Side-chain replacements in a nanobody designed against Clostridium thioredoxin

The target was thioredoxin from Clostridium: MVKDIFDSNFKEEVLECDKPVVVEFFATWCPHCKALAPVLEKVSEETEGVKFVRMDIDQNLESVRRFNIESTPTLIIFENGEIVDANIGFLPRRQLVDFIQANI

The starting nanobody, numbered sequentially rather than by an antibody scheme, was: QVQLVETGGGLVQPGGSLRLSCTASGFTLSGRMVTWYRQAPGKQRELVAVIVGRRDSTNYTDSVRGRFTISRDNTKNMVYLQMNSLKPEDTAVYYCNVADIPSWGQGTQVTVSS

This is the structural model for those sequences.
């Protein structure tokens, strides 16, 4: 399950989480983001010990500025409150799984 | 206190190469998300390349993929942008930026001209 989060709870949901957190920055108008959504949802259901969240770039300007998000989708993996990896652009399922597994 | 300094710009002919350096004062670059941006006159600043994490994962905007290489040297606390096969379209001021650091340097001018 991929949870929608916001600037107001980013600290609690991501930085203070004791598990690795995959954050997708997306836009509702972005075709690649629409294509990624069902893939990310399935991967989230099949991946234990990892939290999956997403942030709409049009509703979360603080995080967009903080992480210099200039294209969507962008995936950032956090662990212990620190960025451990990022991917800019669409990933097919196999590459998405590889990206996550390399960072957990 | 906290400062980013870009160096290595210059004038080069099309097809030439330059290596830009990003040096940080007051903090370490190791493991951080470091991004090179560029801004040409009259245009918005655009992302060029990013390096992140302890594995030094990289990503590039499409227009530079295969020509530019971002890298990091933790012993020197520096991030580099190796620019090969330069084109007039690459002419811009280049900036480095670090996520969660609200400071920008003055940038380094890259000019690609016959």
């Amino acid at each position: 399950m991929v949870k929608d989060i916001f600037d107001s709870n980013f600290k609690e949901e991501v930085l203070e989480c004791d598990k690795p957190v995959v954050v997708e920055f997306f836009a509702t108008w972005c075709p690649h983001c629409k294509a990624l959504a069902p893939v990310l949802e399935k991967v989230s259901e099949e991946t234990e010990g990892v939290k999956f969240v997403r942030m709409d770039i049009d509703q979360n300007l603080e995080s967009v500025r903080r992480f210099n998000i200039e294209s969507t989708p962008t995936l950032i993996i956090f662990e212990n409150g620190e960025i451990v990896d990022a991917n800019i652009g669409f990933l097919p399922r196999r590459q998405l799984v590889d990206f996550i597994q390399a960072n957990i | 206190q906290v400062q980013l300094v870009e160096t290595g710009g210059g004038l080069v002919q099309p097809g030439g190469s330059l290596r830009l350096s990003c040096t940080a004062s007051g903090f370490t670059l190791s493991g951080r998300m470091v991004t090179w941006y560029r801004q040409a006159p009259g245009k918005q600043r655009e992302l060029v390349a990013v390096i992140v994490g302890r594995r030094d994962s990289t990503n590039y905007t499409d227009s530079v993929r295969g020509r530019f290489t971002i890298s990091r040297d933790n012993t020197k606390n520096m991030v580099y942008l190796q620019m090969n096969s330069l084109k007039p379209e690459d002419t811009a001021v280049y900036y480095c930026n670090v996520a969660d650091i609200p400071s920008w340097g003055q940038g380094t001018q890259v000019t690609v001209s016959s």

All structures and binding outcomes described here were computed predictions, and none was measured experimentally.

1. G53N, in the binder's CDR2, was predicted to be harmful relative to the starting design, which served as the first baseline. Gly53 had only grazed target Ile83 and Val84, and the variant could not be placed on the target with confidence. Glycine takes up little room and allows backbone angles that most residues disfavor, so the loop may have depended on either property.

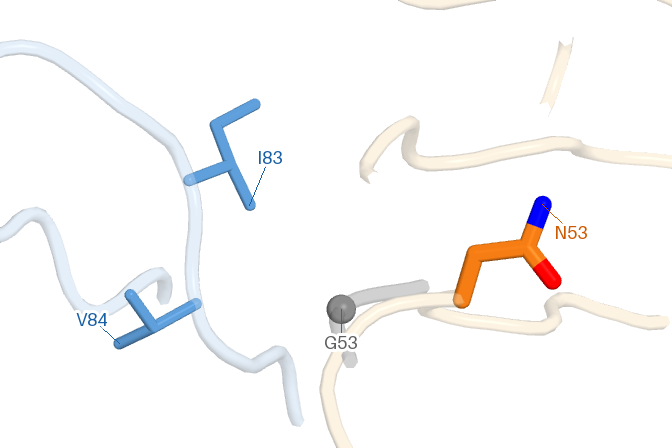
G53N beside target Ile83 and Val84, with the old side chain in gray, the new one in orange and target residues in blue. In every panel, a dashed line is a polar contact in that particular model; the text follows the consensus of the predictions, so the two can differ.

2. D100V, in CDR3, came out behind in the prediction. Binder Asp100 had rested against target Arg66 and formed a salt bridge with it, whereas the valine variant had no reliable binding geometry. Valine cannot pair with the positive charge of arginine, which suggested that the salt bridge was worth preserving.

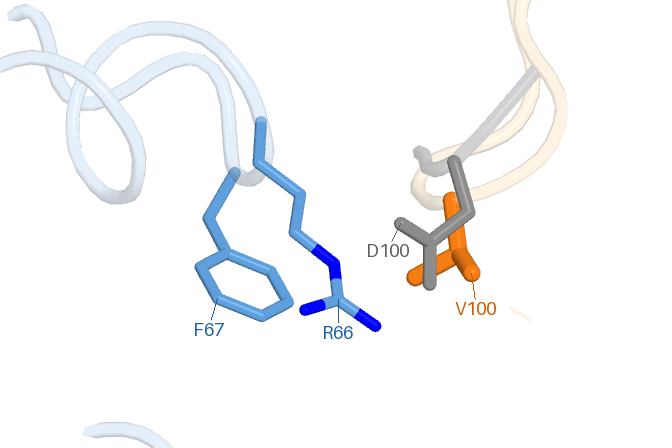
D100V with target Arg66 and Phe67.

3. V52F+R54H, both in CDR2, was predicted to be strongly deleterious. Binder Val52 had lain against target Ile83, Asp85 and Ala86, and binder Arg54 had formed a salt bridge with target Glu79. No dependable complex emerged for the variant. Phenylalanine may have been too bulky to sit against this target strand, and the mostly neutral histidine is a poor salt-bridge partner, but the two effects could not be separated.

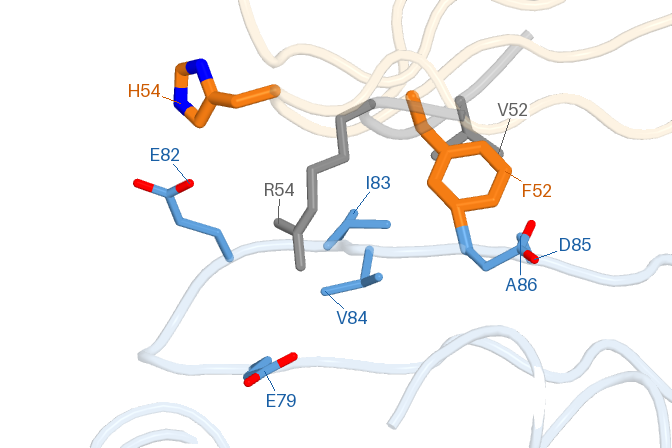
V52F+R54H with target Glu79, Glu82, Ile83, Val84, Asp85 and Ala86.

4. The predicted effect of G53S was negative. The glancing contact of binder Gly53 with target Ile83 and Val84 gave way to an uncertain placement of the nanobody. Since even the small serine fared poorly, as asparagine had, this part of CDR2 probably favored having no side chain at all.

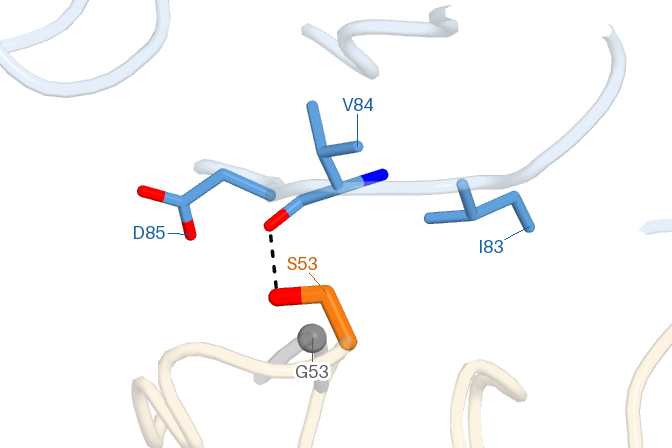
G53S with target Ile83, Val84 and Asp85.

5. S57I+D100P came out far behind in the prediction. In the baseline, Ser57 of CDR2 hydrogen-bonded to target Asp85, and Asp100 of CDR3 paired with target Arg66. The variant's contacts could not be assigned reliably, although neither new side chain can make those polar interactions, and proline also constrains the backbone. Either replacement, or both, could have caused the decline.

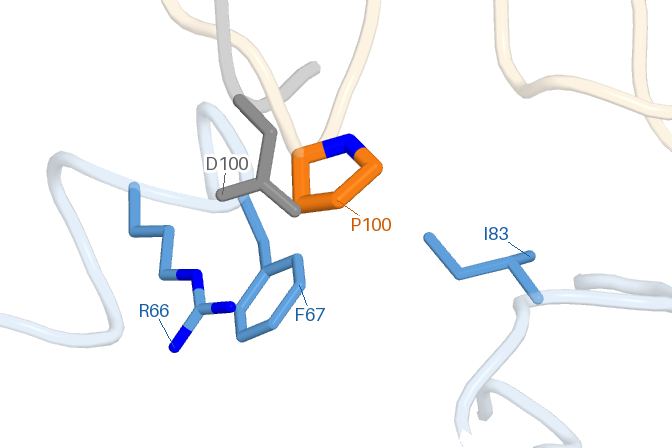
D100P with target Arg66, Phe67 and Ile83.

6. L29I, in CDR1, was predicted to be neutral and was not carried forward. Neither leucine nor isoleucine made a persistent contact with the target, so a conservative exchange here plausibly mattered little. Elsewhere, binder Val52 lost its contact with target Ile83 at no evident cost.

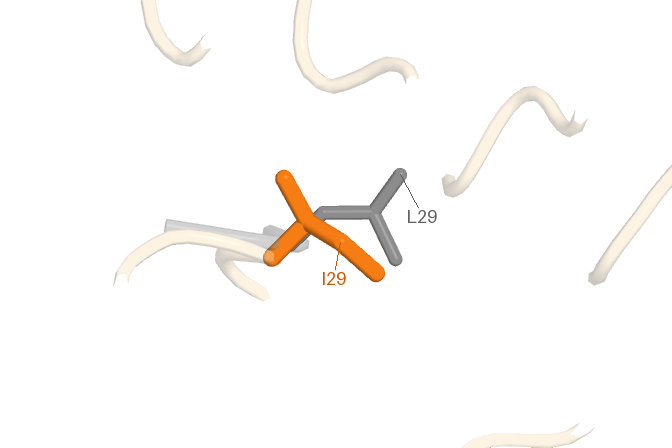
L29I, with no target residue near enough to be drawn.

7. With R55E, in CDR2, the nanobody was predicted to bind worse. Binder Arg55 had hydrogen-bonded to the backbone of target Ala102, near the end of a helix, and the variant found no well-defined position. Glutamate cannot donate a hydrogen bond to a backbone carbonyl, and its negative charge may also have been unwelcome near target Asp85.

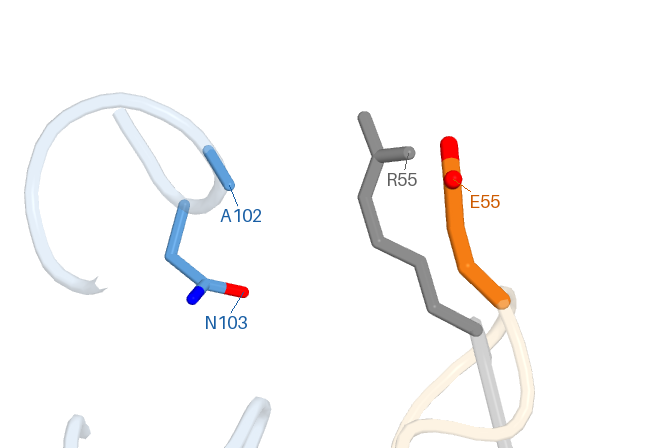
R55E with target Ala102 and Asn103.

8. G31L+D100W was predicted to be deleterious. Gly31 of CDR1 had just brushed target Ile83, while binder Asp100 had held the salt bridge to target Arg66. The new complex was too uncertain to interpret. Removal of the acidic group would fit the result for D100V, although the added bulk at either position might have contributed.

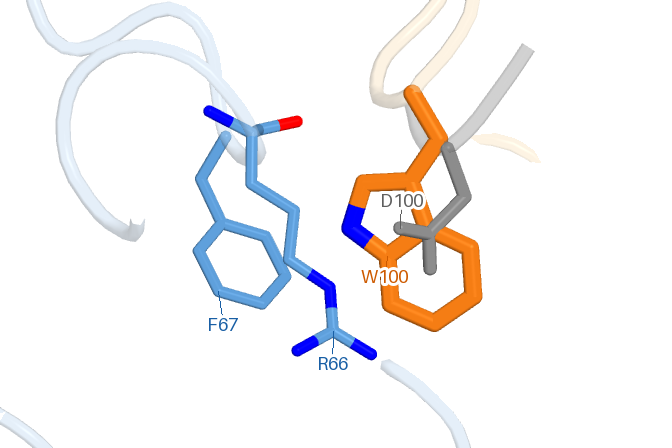
D100W with target Arg66 and Phe67.

9. G31E+R55N had a negative predicted effect. The baseline offered a marginal contact from binder Gly31 to target Ile83 and a hydrogen bond from binder Arg55 to the target Ala102 backbone; the variant gave no trustworthy arrangement for comparison. Asparagine can donate hydrogen bonds but may have been too short to stand in for arginine. A cost from the new charge at position 31 was also possible.

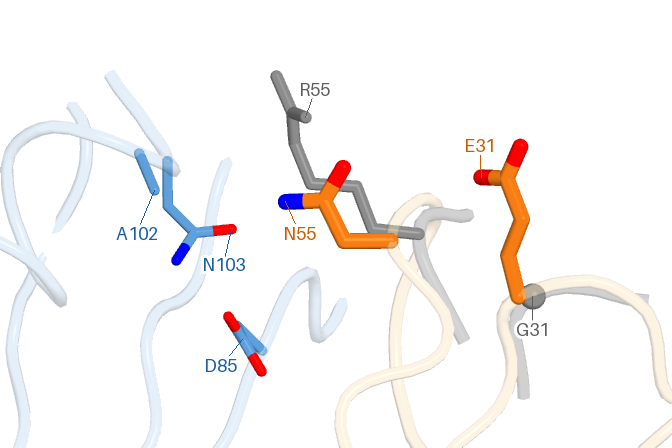
G31E+R55N with target Asp85, Ala102 and Asn103.

10. R55Y was predicted to be harmful. The variant's placement was unresolved, leaving no evidence that tyrosine could reproduce the bond from binder Arg55 to the target Ala102 backbone. Together with the glutamate and asparagine variants, this suggested that the site favored arginine's combination of reach, positive charge and hydrogen-bond donors.

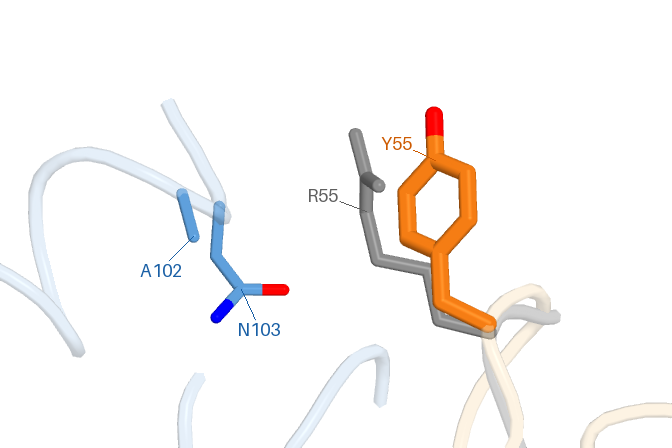
R55Y with target Ala102 and Asn103.

11. M33V, in CDR1, came out behind in the prediction. Binder Met33 had made a nonpolar contact with target Ile83, and the variant did not dock convincingly. Valine is also hydrophobic, but it is shorter and branches close to the backbone, so it may have failed to reach a surface accessible to flexible methionine.

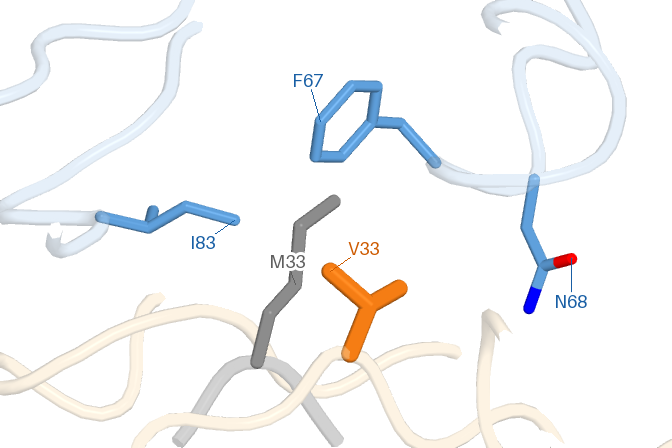
M33V with target Phe67, Asn68 and Ile83.

12. N59W, in CDR2, was predicted to be beneficial, and the variant became the baseline. Binder Asn59 had both touched target Ile88 and hydrogen-bonded to its backbone, whereas Trp59 kept only the packing in this model. Binder Leu47 gained packing against target Glu70, and binder Val52 lost contact with target Ile83. The broad indole ring probably suited the hydrophobic isoleucine well enough to outweigh the missing hydrogen bond.

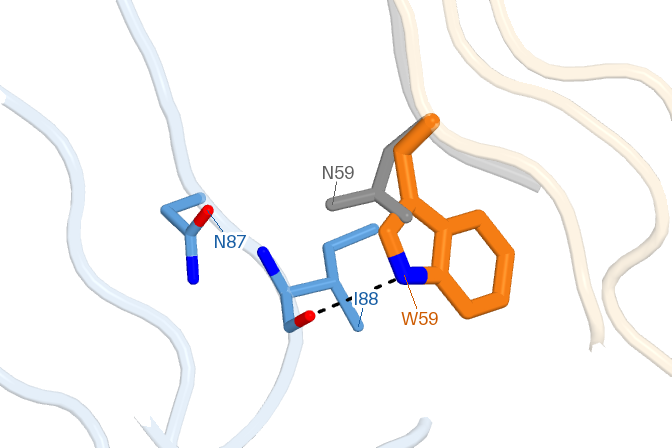
N59W with target Asn87 and Ile88.

13. R54P was predicted to be helpful and was carried forward with N59W. Binder Arg54, paired with target Glu79 in the starting design, only skimmed target Val84 in the current baseline, whereas Pro54 settled against that valine. Binder Leu47 shifted its packing from target Glu70 to Ile88, while binder Val50 and Val52 lost contacts with target Ile88 and Ala86, respectively. Proline's compact nonpolar ring plausibly matched Val84, and it may also have steadied CDR2.

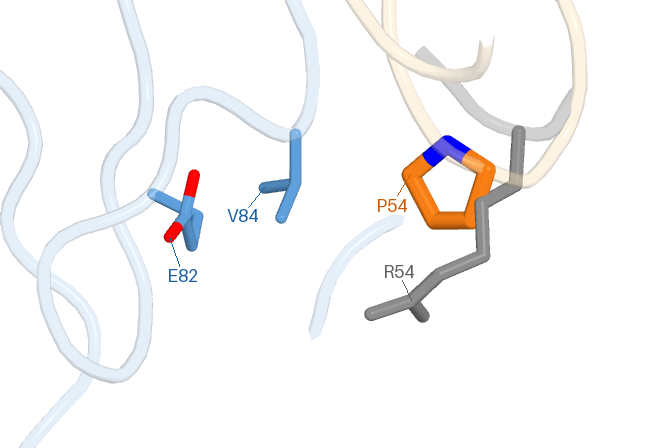
R54P with target Glu82 and Val84.

14. With V52E+D100E, the nanobody was predicted to bind far worse. Binder Val52 had sat against target Asp85, while binder Asp100 had engaged target Arg66 through packing, a salt bridge and a hydrogen bond between their backbones. The variant yielded no credible bound structure. V52E would put a negative charge beside Asp85, whereas D100E conserved charge, making the former the likelier cause, though the trial isolated neither.

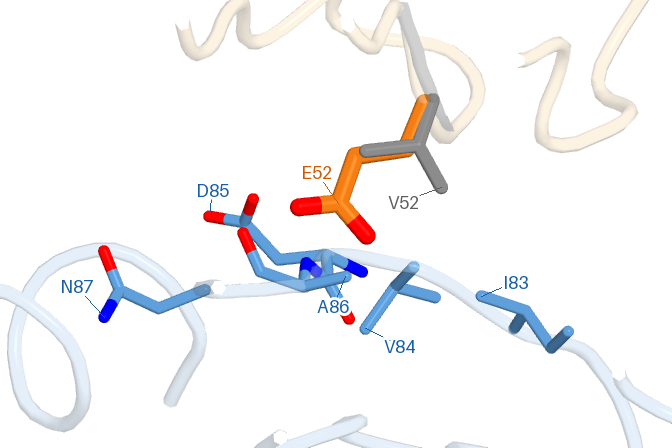
V52E, laid onto the baseline pose, with target Ile83, Val84, Asp85, Ala86 and Asn87.

15. The predicted effect of R55L was strongly negative. In this baseline, binder Arg55 formed a salt bridge with target Asp85, leaned on Ala102 and hydrogen-bonded to Asn103. The leucine variant could not be positioned reliably. Its side chain can supply neither polar interaction, and the size of the decline may have reflected the broader role that arginine had by then acquired.

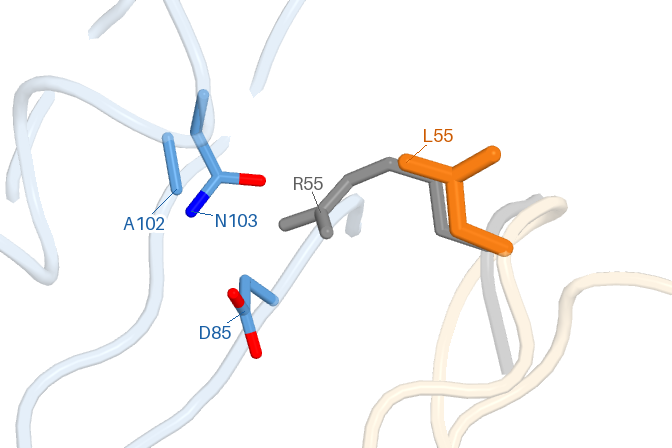
R55L, laid onto the baseline pose, with target Asp85, Ala102 and Asn103.

16. G31T+D100E came out ahead in the prediction, and both replacements were kept. Binder Thr31, like glycine, scarcely reached target Ile83. Binder Glu100 preserved the packing, salt bridge and backbone hydrogen bond with target Arg66 and added contact with Phe67, while binder Leu47 lost its contact with target Ile88. Glutamate's extra methylene offered a plausible explanation, extending the side chain without changing its charge, but a contribution from Thr31 could not be excluded. The result also strengthened the suspicion that V52E had caused the decline in trial 14.

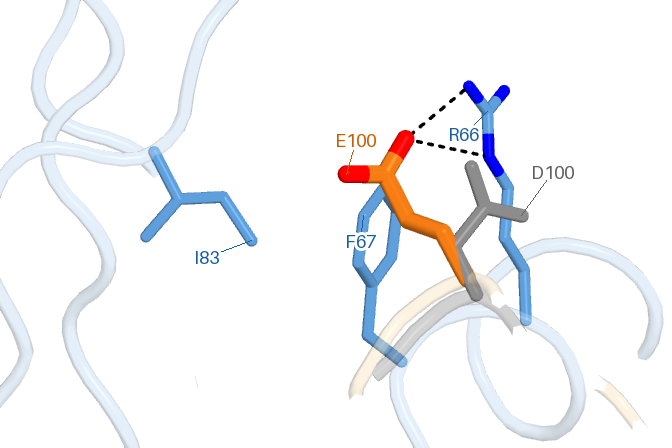
D100E with target Arg66, Phe67 and Ile83.

The best design overall carried G31T+R54P+N59W+D100E and was predicted to bind far better than the starting nanobody, with a confidently modelled interface. Its sequence was: QVQLVETGGGLVQPGGSLRLSCTASGFTLSTRMVTWYRQAPGKQRELVAVIVGPRDSTWYTDSVRGRFTISRDNTKNMVYLQMNSLKPEDTAVYYCNVAEIPSWGQGTQVTVSS

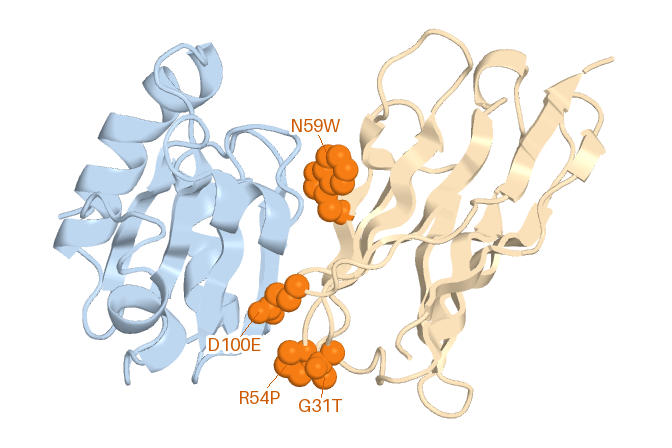
The whole final complex, with the target in pale blue, the binder in pale orange and the side chains that differ from the start as orange spheres.

Taken together, the predictions favored a binder that covered the target strand from Ile83 to Ile88 with well-fitted, largely nonpolar side chains. In the final model, binder Met33 lay against target Ile83 and Ala86, Pro54 against Val84, and Val52 against Asp85. Binder Trp59 covered target Ile88 and, in this model, also hydrogen-bonded to its backbone. Proline at position 54 and tryptophan at 59 had the clearest support, since each was predicted to help as a single replacement.

Around this patch, the predictions favored complementary charges. Binder position 55 was best served by arginine, which reached target Asp85, Ala102 and Asn103, with binder Ser57 adding a hydrogen bond to Asp85. Position 100 suited an acidic residue facing target Arg66, and glutamate there joined binder Ala99 in contacting target Phe67. The target loop bearing Asn68 and Glu70 was met by binder Tyr37, Arg45, Asn97 and Trp104, although no trial tested those positions.

The predictions argued against adding a side chain at binder Gly53, shortening Met33 to valine, replacing Arg55 or removing the negative charge at position 100. Less certainly, because the evidence came from paired replacements, they also disfavored a bulky or acidic residue at position 52 and a hydrophobic one at position 57.